# Designing an antibody Fv against a bacterial cytoplasmic protein

Our target is a bacterial cytoplasmic protein: MEALFDPRDLLELAAARMPFGKYRGWLLIDLPEPYVVWFARQGFPEGKLGRMLQALYEIKANGLEALFDPLREPFRPHEKRR

Our starting Fv, with its heavy chain (HC) and light chain (LC) each numbered sequentially: VH: EVQLVQSGAEVKKPGESLKISCQAFGYDFKRSIMEWIRQMPGQGLEWIGLIWVAKSETNYNENFKGQATLSADKSSSTAYLQWSSLKASDTAMYFCARRGPSGGLEGGFKYWGQGTMVTVSS VL: DVVMTQTPLSLPVTPGEPASISCTSGQSLVNFFGMTLLHWYLQKPGQSPKLLIYKASNRASGVPDRFSGSGSGTDFTLKISRVEAEDVGVYFCSQNLEPPETFGQGTKLEIK

The predicted pose of the binder on its target:
Amino acid sequence: MEALFDPRDLLELAAARMPFGKYRGWLLIDLPEPYVVWFARQGFPEGKLGRMLQALYEIKANGLEALFDPLREPFRPHEKRR
Amino acid sequence: EVQLVQSGAEVKKPGESLKISCQAFGYDFKRSIMEWIRQMPGQGLEWIGLIWVAKSETNYNENFKGQATLSADKSSSTAYLQWSSLKASDTAMYFCARRGPSGGLEGGFKYWGQGTMVTVSS
Amino acid sequence: DVVMTQTPLSLPVTPGEPASISCTSGQSLVNFFGMTLLHWYLQKPGQSPKLLIYKASNRASGVPDRFSGSGSGTDFTLKISRVEAEDVGVYFCSQNLEPPETFGQGTKLEIK
Repeated sequence: MEALFDPRDLLELAAARMPFGKYRGWLLIDLPEPYVVWFARQGFPEGKLGRMLQALYEIKANGLEALFDPLREPFRPHEKRR
Repeated sequence: EVQLVQSGAEVKKPGESLKISCQAFGYDFKRSIMEWIRQMPGQGLEWIGLIWVAKSETNYNENFKGQATLSADKSSSTAYLQWSSLKASDTAMYFCARRGPSGGLEGGFKYWGQGTMVTVSS
Repeated sequence: DVVMTQTPLSLPVTPGEPASISCTSGQSLVNFFGMTLLHWYLQKPGQSPKLLIYKASNRASGVPDRFSGSGSGTDFTLKISRVEAEDVGVYFCSQNLEPPETFGQGTKLEIK
């Protein structure tokens, strides 16, 4: 548990943005859940982005999204999309 | 060991509905994604859709929206496929499948149920 | 939808001889991470499909060395170096780059 959710890693994840693809520039934590599921089905890449996307998937799968609430920058949250 | 056990074969008339089950064993079903694929007799495979069990989130093949409904019961580790208003062309073997446990992300379907034959005839 | 085309659809083979199955996609199957999202399955008579090759060239656990996958972009090949009687069945390629996931029509391998 401690190694998976180091507070510094969580803070970095909450600020990270998608660097390419359909949702380039979006916060990772705001990516539509169907899109996160689609990456999970393809496999996560090696490297920092892949580890962050995998962590995002695991946090969502465990119902721990509230961990992000105090870490969000002040801006409008995205609504879920299909 | 990971195992997916599906409900038994069904014979239906056109216009009837279908509900088949897939019970999961040997892994954390509640945190997983279950997918459904069908195979018409003597033909290829069609992806129906998926459910992300933890979130009750579904994604369907556009061809089956309005017909197929996916659900899951976390307490019994069972996924369900429902199909409304069956047609003779819905006669097929229906499979539940998953890609692998979290971290076993090979990309393909590693685990399959044994299949449920559904025959729709008048 | 991404169209997956297999050739041949029927493949009679003498035991001990090689076999080759082609799969062509309507678009590149390489995602933004450089992963090739092409998979091969064998469905033996009366059984569920079994994963043989994932991501174009990786053998799934328990799959014999005589099976190999190759190809890139849109053109892929499954090879069996020496066909055995237990290899009889229908072979499918699939892609999961773009929803919906799609499959080739299948190649029925038979012993002649």

Nothing here is measured in the lab; all structures and binding effects are computational predictions.

## 1. HC L50I/LC E98Y

We begin with HC Leu50, which rests against target Val37 and Arg41, and LC Glu98, which grazes target Trp38. If HC L50I/LC E98Y is introduced, binding is predicted to weaken sharply. The variant cannot be placed reliably on the target, so we have no contacts to explain why, and we keep the starting design as the parent sequence.

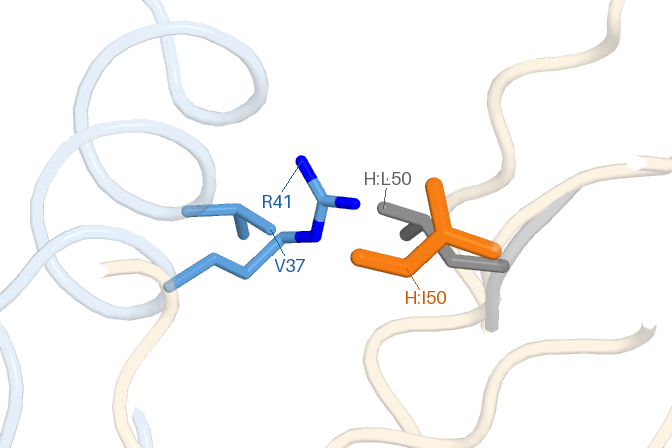
HC L50I near target Val37 and Arg41, overlaid on the parent's pose, with the old side chain gray, the new one orange and target residues blue. These views use one predicted model apiece and draw its polar contacts as dashes; the description keeps to bonds found in a majority of the models.

## 2. HC R31V/LC F33N

HC Arg31 hydrogen-bonds to target Asn62, while LC Phe33 nestles among target Phe39, Pro45 and Leu49. Swap in HC R31V/LC F33N and we get a much weaker predicted binder. The valine loses the Asn62 bond, and the asparagine only brushes target Phe20. Giving up that hydrophobic contact probably hurts, though either mutation could be responsible.

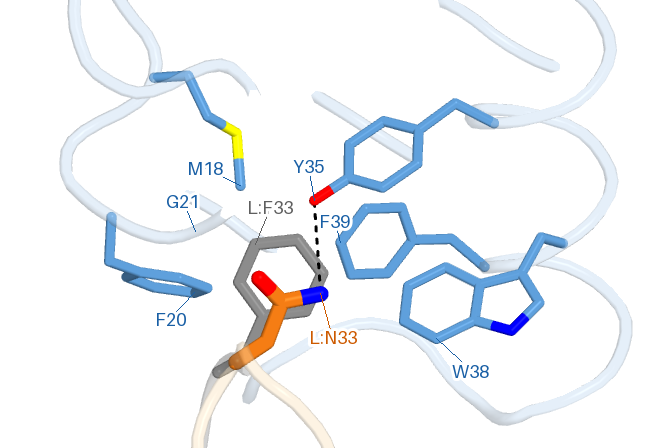
LC F33N near target Phe20, Trp38 and Phe39, with the parent overlaid on the variant's pose.

## 3. LC E101G

LC Glu101, in CDR-L3, forms a salt bridge with target Arg41. For the LC E101G variant, we'd expect weaker binding than the parent's. Glycine makes no lasting contact. The acid likely helps offset Arg41's charge, especially with the positive HC Arg99 close by.

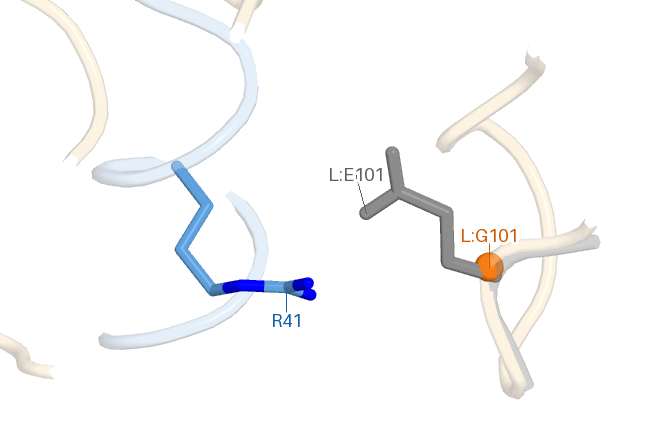
LC E101G beside target Arg41.

## 4. LC F33G

Now take LC Phe33 alone, the CDR-L1 ring against target Phe39, Pro45 and Leu49. If LC F33G is introduced, predicted binding weakens. Glycine merely skims target Phe20 and Pro45, and LC Lys55 loses its hydrogen bond to the target Gln42 backbone. This hydrophobic patch seems to need a side chain to fill it.

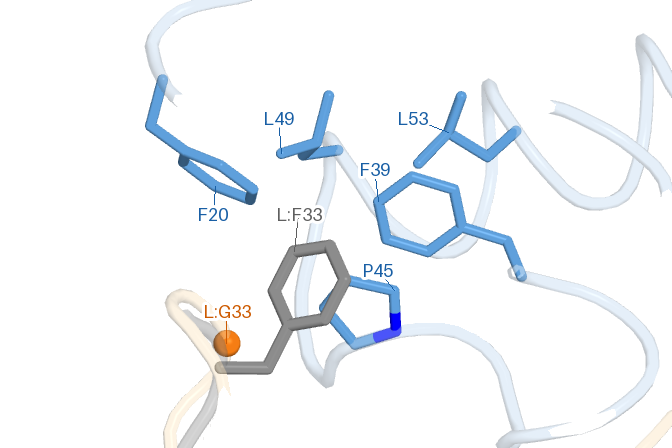
LC F33G with target Phe20, Phe39, Pro45 and Leu49.

## 5. HC I33M/LC F33K

Here we change HC Ile33, which contacts target Val37 and Tyr57, along with that same LC Phe33. Swap in HC I33M/LC F33K and the modelled binder ends up far weaker. No trustworthy pose emerges. A charged lysine would plausibly suit the hydrophobic patch poorly, but we cannot separate its effect from the methionine's.

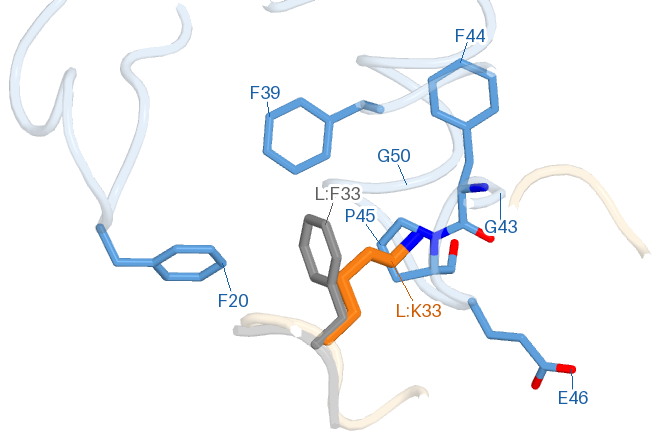
LC F33K near target Phe20, Phe39 and Pro45, overlaid on the parent's pose.

## 6. LC F32R

One position over, LC Phe32 lies against target Phe20 and Gly21. For LC F32R, we'd expect binding far weaker than the parent's. The pose is again uncertain, so we can only speculate: target Lys22 is nearby and may repel another positive charge.

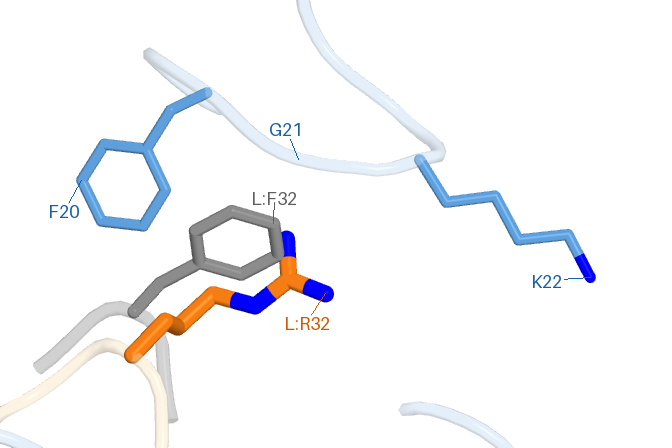
LC F32R near target Phe20, Gly21 and Lys22.

## 7. LC M35Q/L37Q

Further along CDR-L1, LC Met35 touches target Gly43 and LC Leu37 touches target Gln42. If LC M35Q/L37Q is introduced, binding is predicted to improve. LC Gln35 now hydrogen-bonds to the Gly43 backbone and LC Gln37 to the Gln42 backbone, while LC Asn96 gains a bond to target Arg41.

Why might that help? Where the target's helix ends, its backbone offers polar groups that amides can satisfy and hydrophobic side chains cannot. We carry both mutations into the new parent sequence.

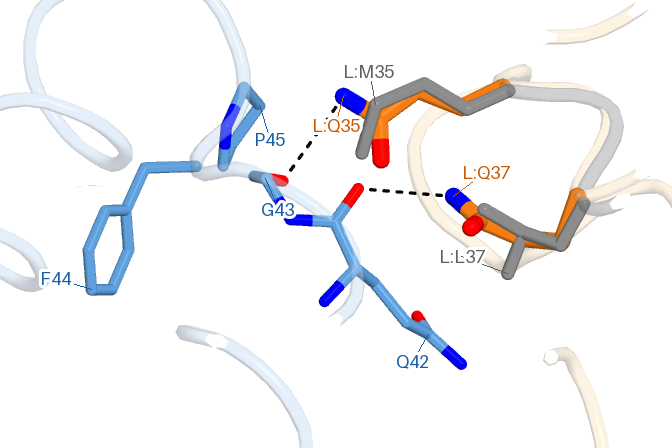
LC M35Q/L37Q alongside target Gln42 and Gly43.

## 8. LC N31H/F33N

LC Asn31 hydrogen-bonds to target Gln42, and LC Phe33 now also reaches target Phe20 and Leu53. Swap in LC N31H/F33N and we have a much weaker predicted binder. The histidine keeps the Gln42 bond, but the asparagine retains only Phe20 and Pro45, and both new glutamines lose their backbone bonds. Losing the ring may unsettle the whole loop, although the histidine could contribute.

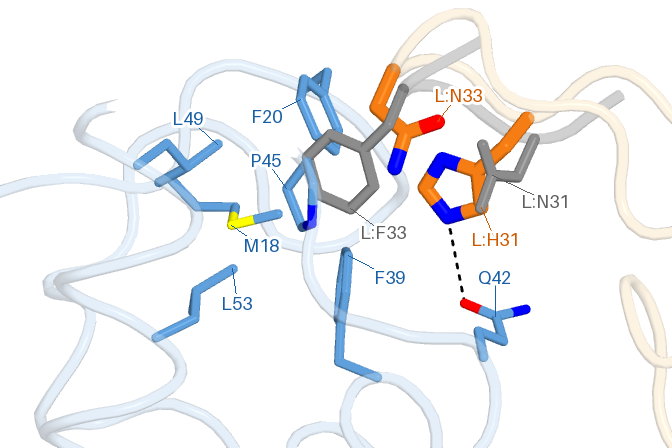
LC N31H/F33N with target Phe20, Phe39, Gln42 and Pro45.

## 9. HC R31M/LC Q37Y

Both old residues make hydrogen bonds: HC Arg31 to target Asn62, and LC Gln37 to the target Gln42 backbone. For HC R31M/LC Q37Y, we'd expect far weaker binding than the parent's. The replacements still touch those partners, but both bonds vanish, as does the one from LC Asn31 to Gln42. Contact alone apparently does not make up for these combined losses.

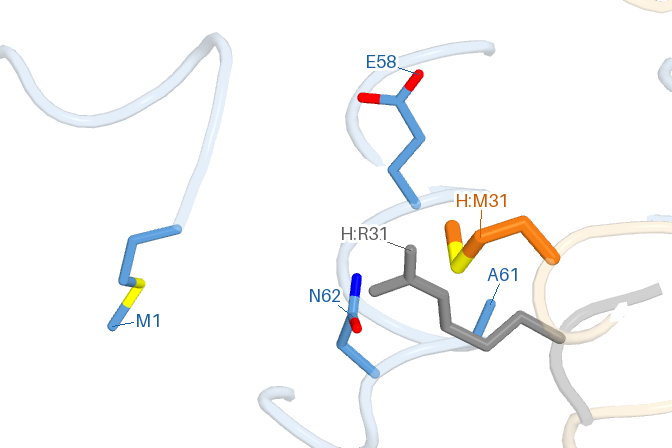
HC R31M near target Glu58, Ala61 and Asn62.

## 10. HC E57Y

In CDR-H2, HC Glu57 sits against target Glu33, acid beside acid. If HC E57Y is introduced, predicted binding improves. The tyrosine lies against target Pro34 and Val37, so it probably both relieves repulsion and buries nonpolar helix surface. It joins the parent sequence.

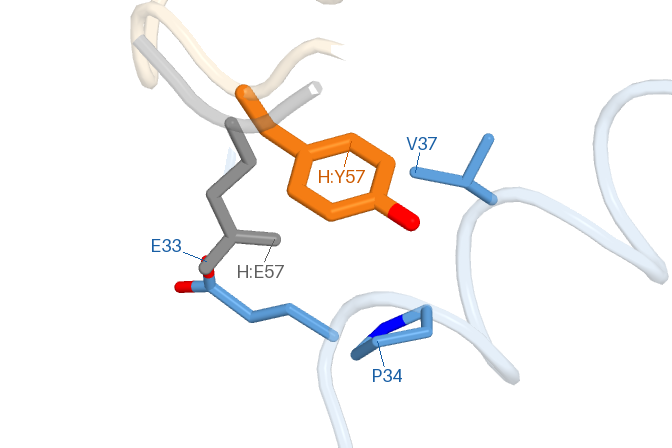
HC E57Y with target Glu33, Pro34 and Val37.

## 11. LC K55D/P99N

LC Lys55 hydrogen-bonds to the target Gln42 backbone, and LC Pro99 leans on target Trp38. Swap in LC K55D/P99N and the variant is predicted to bind much like the parent. The aspartate makes no persistent contact. The asparagine bonds to target Arg41, while LC Asn96 loses a bond to it. Gains and losses may cancel, and we keep the parent.

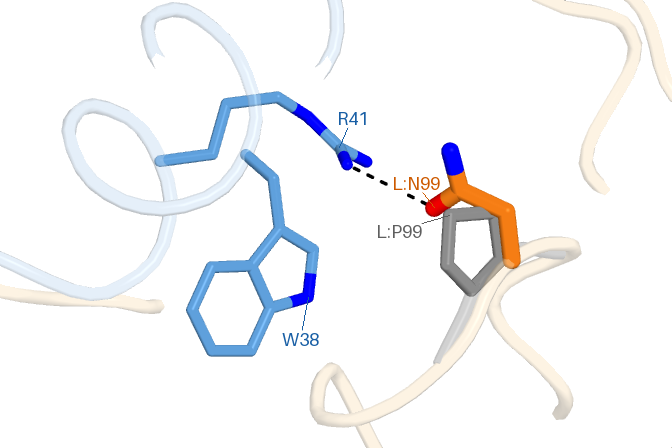
LC P99N near target Trp38 and Arg41.

## 12. HC G104S/LC F32L

HC Gly104, in CDR-H3, grazes target Gly43 and Phe44, while LC Phe32 meets target Phe20 and Gly21. For HC G104S/LC F32L, we'd expect binding on par with the parent's. The serine hardly engages, and the leucine contacts Phe20 and target Trp38. So a ring seems dispensable at LC 32, though we adopt neither mutation.

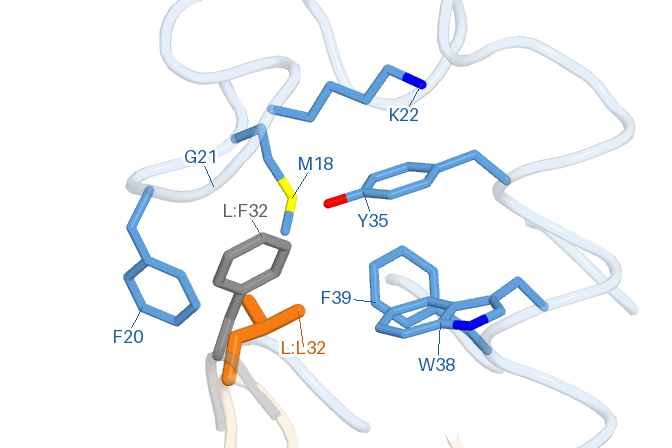
LC F32L near target Phe20, Gly21 and Trp38.

## 13. HC L105R/LC F32E

HC Leu105 only brushes target Phe44 and Glu46, and LC Phe32 still rests on target Phe20 and Gly21. If HC L105R/LC F32E is introduced, binding is predicted to improve. The arginine forms a salt bridge with Glu46. The glutamate tucks against target Gly21, Tyr35 and Trp38, hydrogen-bonding to Tyr35 and the Lys22 backbone.

Each appears to find polar partners its predecessor could not use. We cannot divide the credit, and both enter the parent sequence.

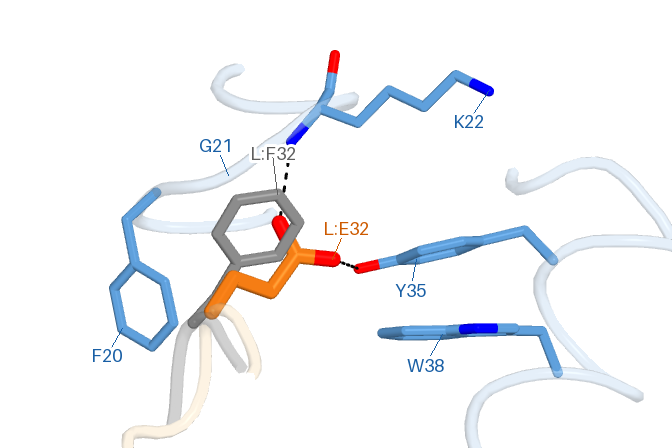
LC F32E with target Gly21, Lys22, Tyr35 and Trp38.

## 14. HC K30F/K55Q

HC Lys30 has no regular partner, whereas HC Lys55 forms salt bridges with target Glu33 and Glu65. Swap in HC K30F/K55Q and we get a weaker predicted binder. The phenylalanine just grazes target Ala61. The glutamine keeps a hydrogen bond to the target Lys60 backbone but loses both salt bridges, which is the likelier cause.

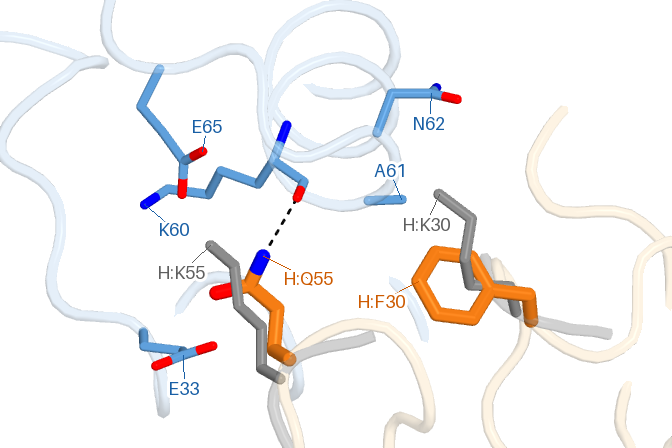
HC K30F/K55Q near target Glu33, Lys60, Ala61 and Glu65.

## 15. LC Q37S

We return to LC Gln37 and its bond to the target Gln42 backbone. For LC Q37S, we'd expect binding comparable to the parent's. Serine also hydrogen-bonds to Gln42, suggesting that a polar partner matters more here than side-chain length. We stay with glutamine.

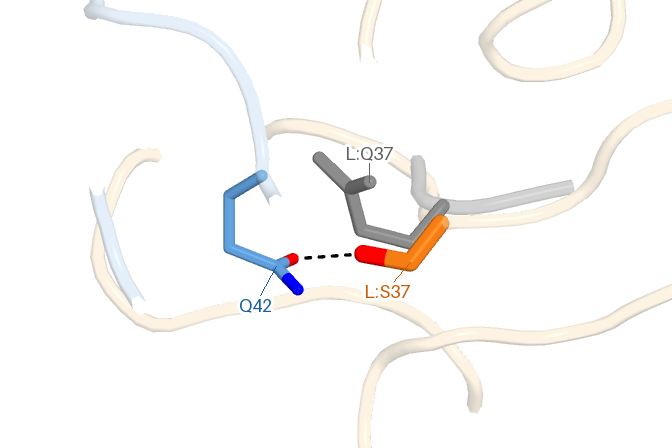
LC Q37S beside target Gln42.

## 16. HC A54I/LC K55L

HC Ala54 touches target Ala61, and LC Lys55 bonds to the target Gln42 backbone. If HC A54I/LC K55L is introduced, predicted binding weakens. The isoleucine still meets Ala61, the leucine scarcely reaches Gln42, and HC Trp52 loses a hydrogen bond to target Tyr57. The LC Lys55 bond also disappeared in variant 11 at no net cost, so the bulkier isoleucine may be disturbing CDR-H2. We leave both out.

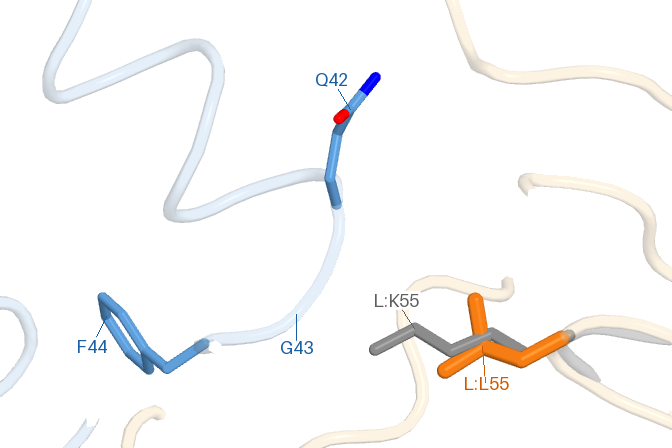
LC K55L near target Gln42, Gly43 and Phe44.

## 17. LC F33Y

In the current parent, LC Phe33 contacts target Met18, Phe20, Phe39, Pro45, Leu49 and Leu53. Swap in LC F33Y and the variant is predicted to bind about as well. Tyrosine gives up Met18 and both leucines, but gains target Trp38 and a hydrogen bond to the Gly43 backbone. That looks like an even trade, and phenylalanine stays.

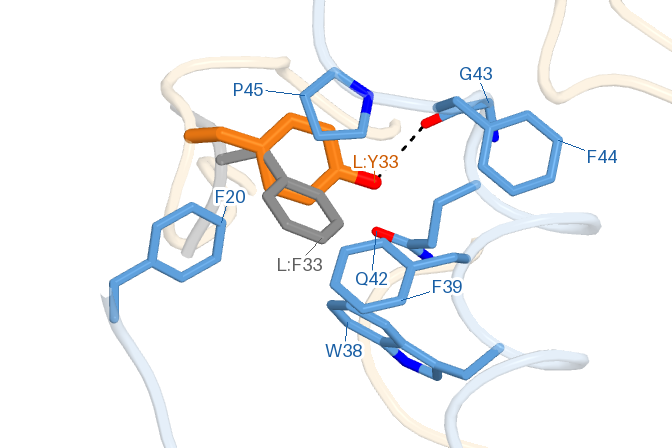
LC F33Y with target Phe20, Trp38, Phe39, Gly43 and Pro45.

## What this target wants from a binder

Our best design is variant 13, which carries HC E57Y/L105R and LC F32E/M35Q/L37Q. It has a confidently modelled interface and is predicted to bind far better than the starting design.

Its sequence: VH: EVQLVQSGAEVKKPGESLKISCQAFGYDFKRSIMEWIRQMPGQGLEWIGLIWVAKSYTNYNENFKGQATLSADKSSSTAYLQWSSLKASDTAMYFCARRGPSGGREGGFKYWGQGTMVTVSS VL: DVVMTQTPLSLPVTPGEPASISCTSGQSLVNEFGQTQLHWYLQKPGQSPKLLIYKASNRASGVPDRFSGSGSGTDFTLKISRVEAEDVGVYFCSQNLEPPETFGQGTKLEIK

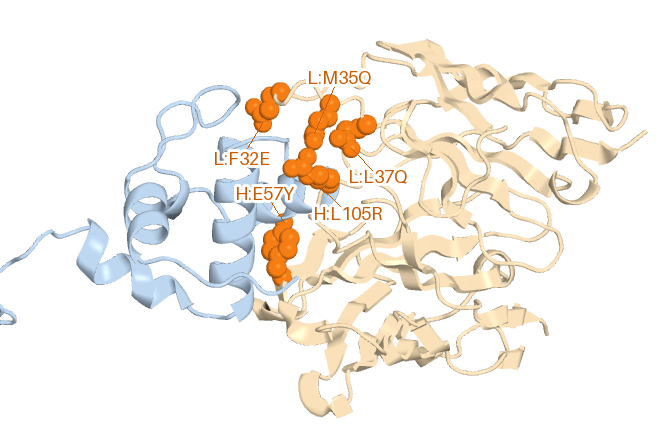
The whole final complex, with the target pale blue, the binder pale orange and the side chains that differ from the start as orange spheres.

So what do the predictions favor? First, aromatic rings on nonpolar surfaces: phenylalanine or tyrosine at LC 33 for the patch around target Phe20, Phe39 and Pro45, and tyrosine at HC 57 for target Pro34 and Val37. HC Trp52, which we never vary, also lies across the target's helices.

Second, hydrogen-bonding side chains along the target's Gln42 and Gly43: glutamine at LC 35 and glutamine or serine at LC 37, supported by LC Asn31 and Asn96. The best design also places LC Glu32 by target Tyr35 and Lys22, and keeps HC Arg31 by target Asn62.

Third, complementary charges: HC Lys55 for target Glu33 and Glu65, HC Arg105 for target Glu46, and acids around target Arg41. HC Glu35 supplies that last salt bridge in the final model, and LC Glu101 seems worth keeping even though its own bridge comes and goes.

The predictions argue against small or charged residues at LC 33, arginine at LC 32 and an acid facing target Glu33. Many of these preferences come from paired mutations, so the firmest are those we see in isolation: a ring at LC 33, tyrosine at HC 57, glutamate over glycine at LC 101, and no arginine at LC 32.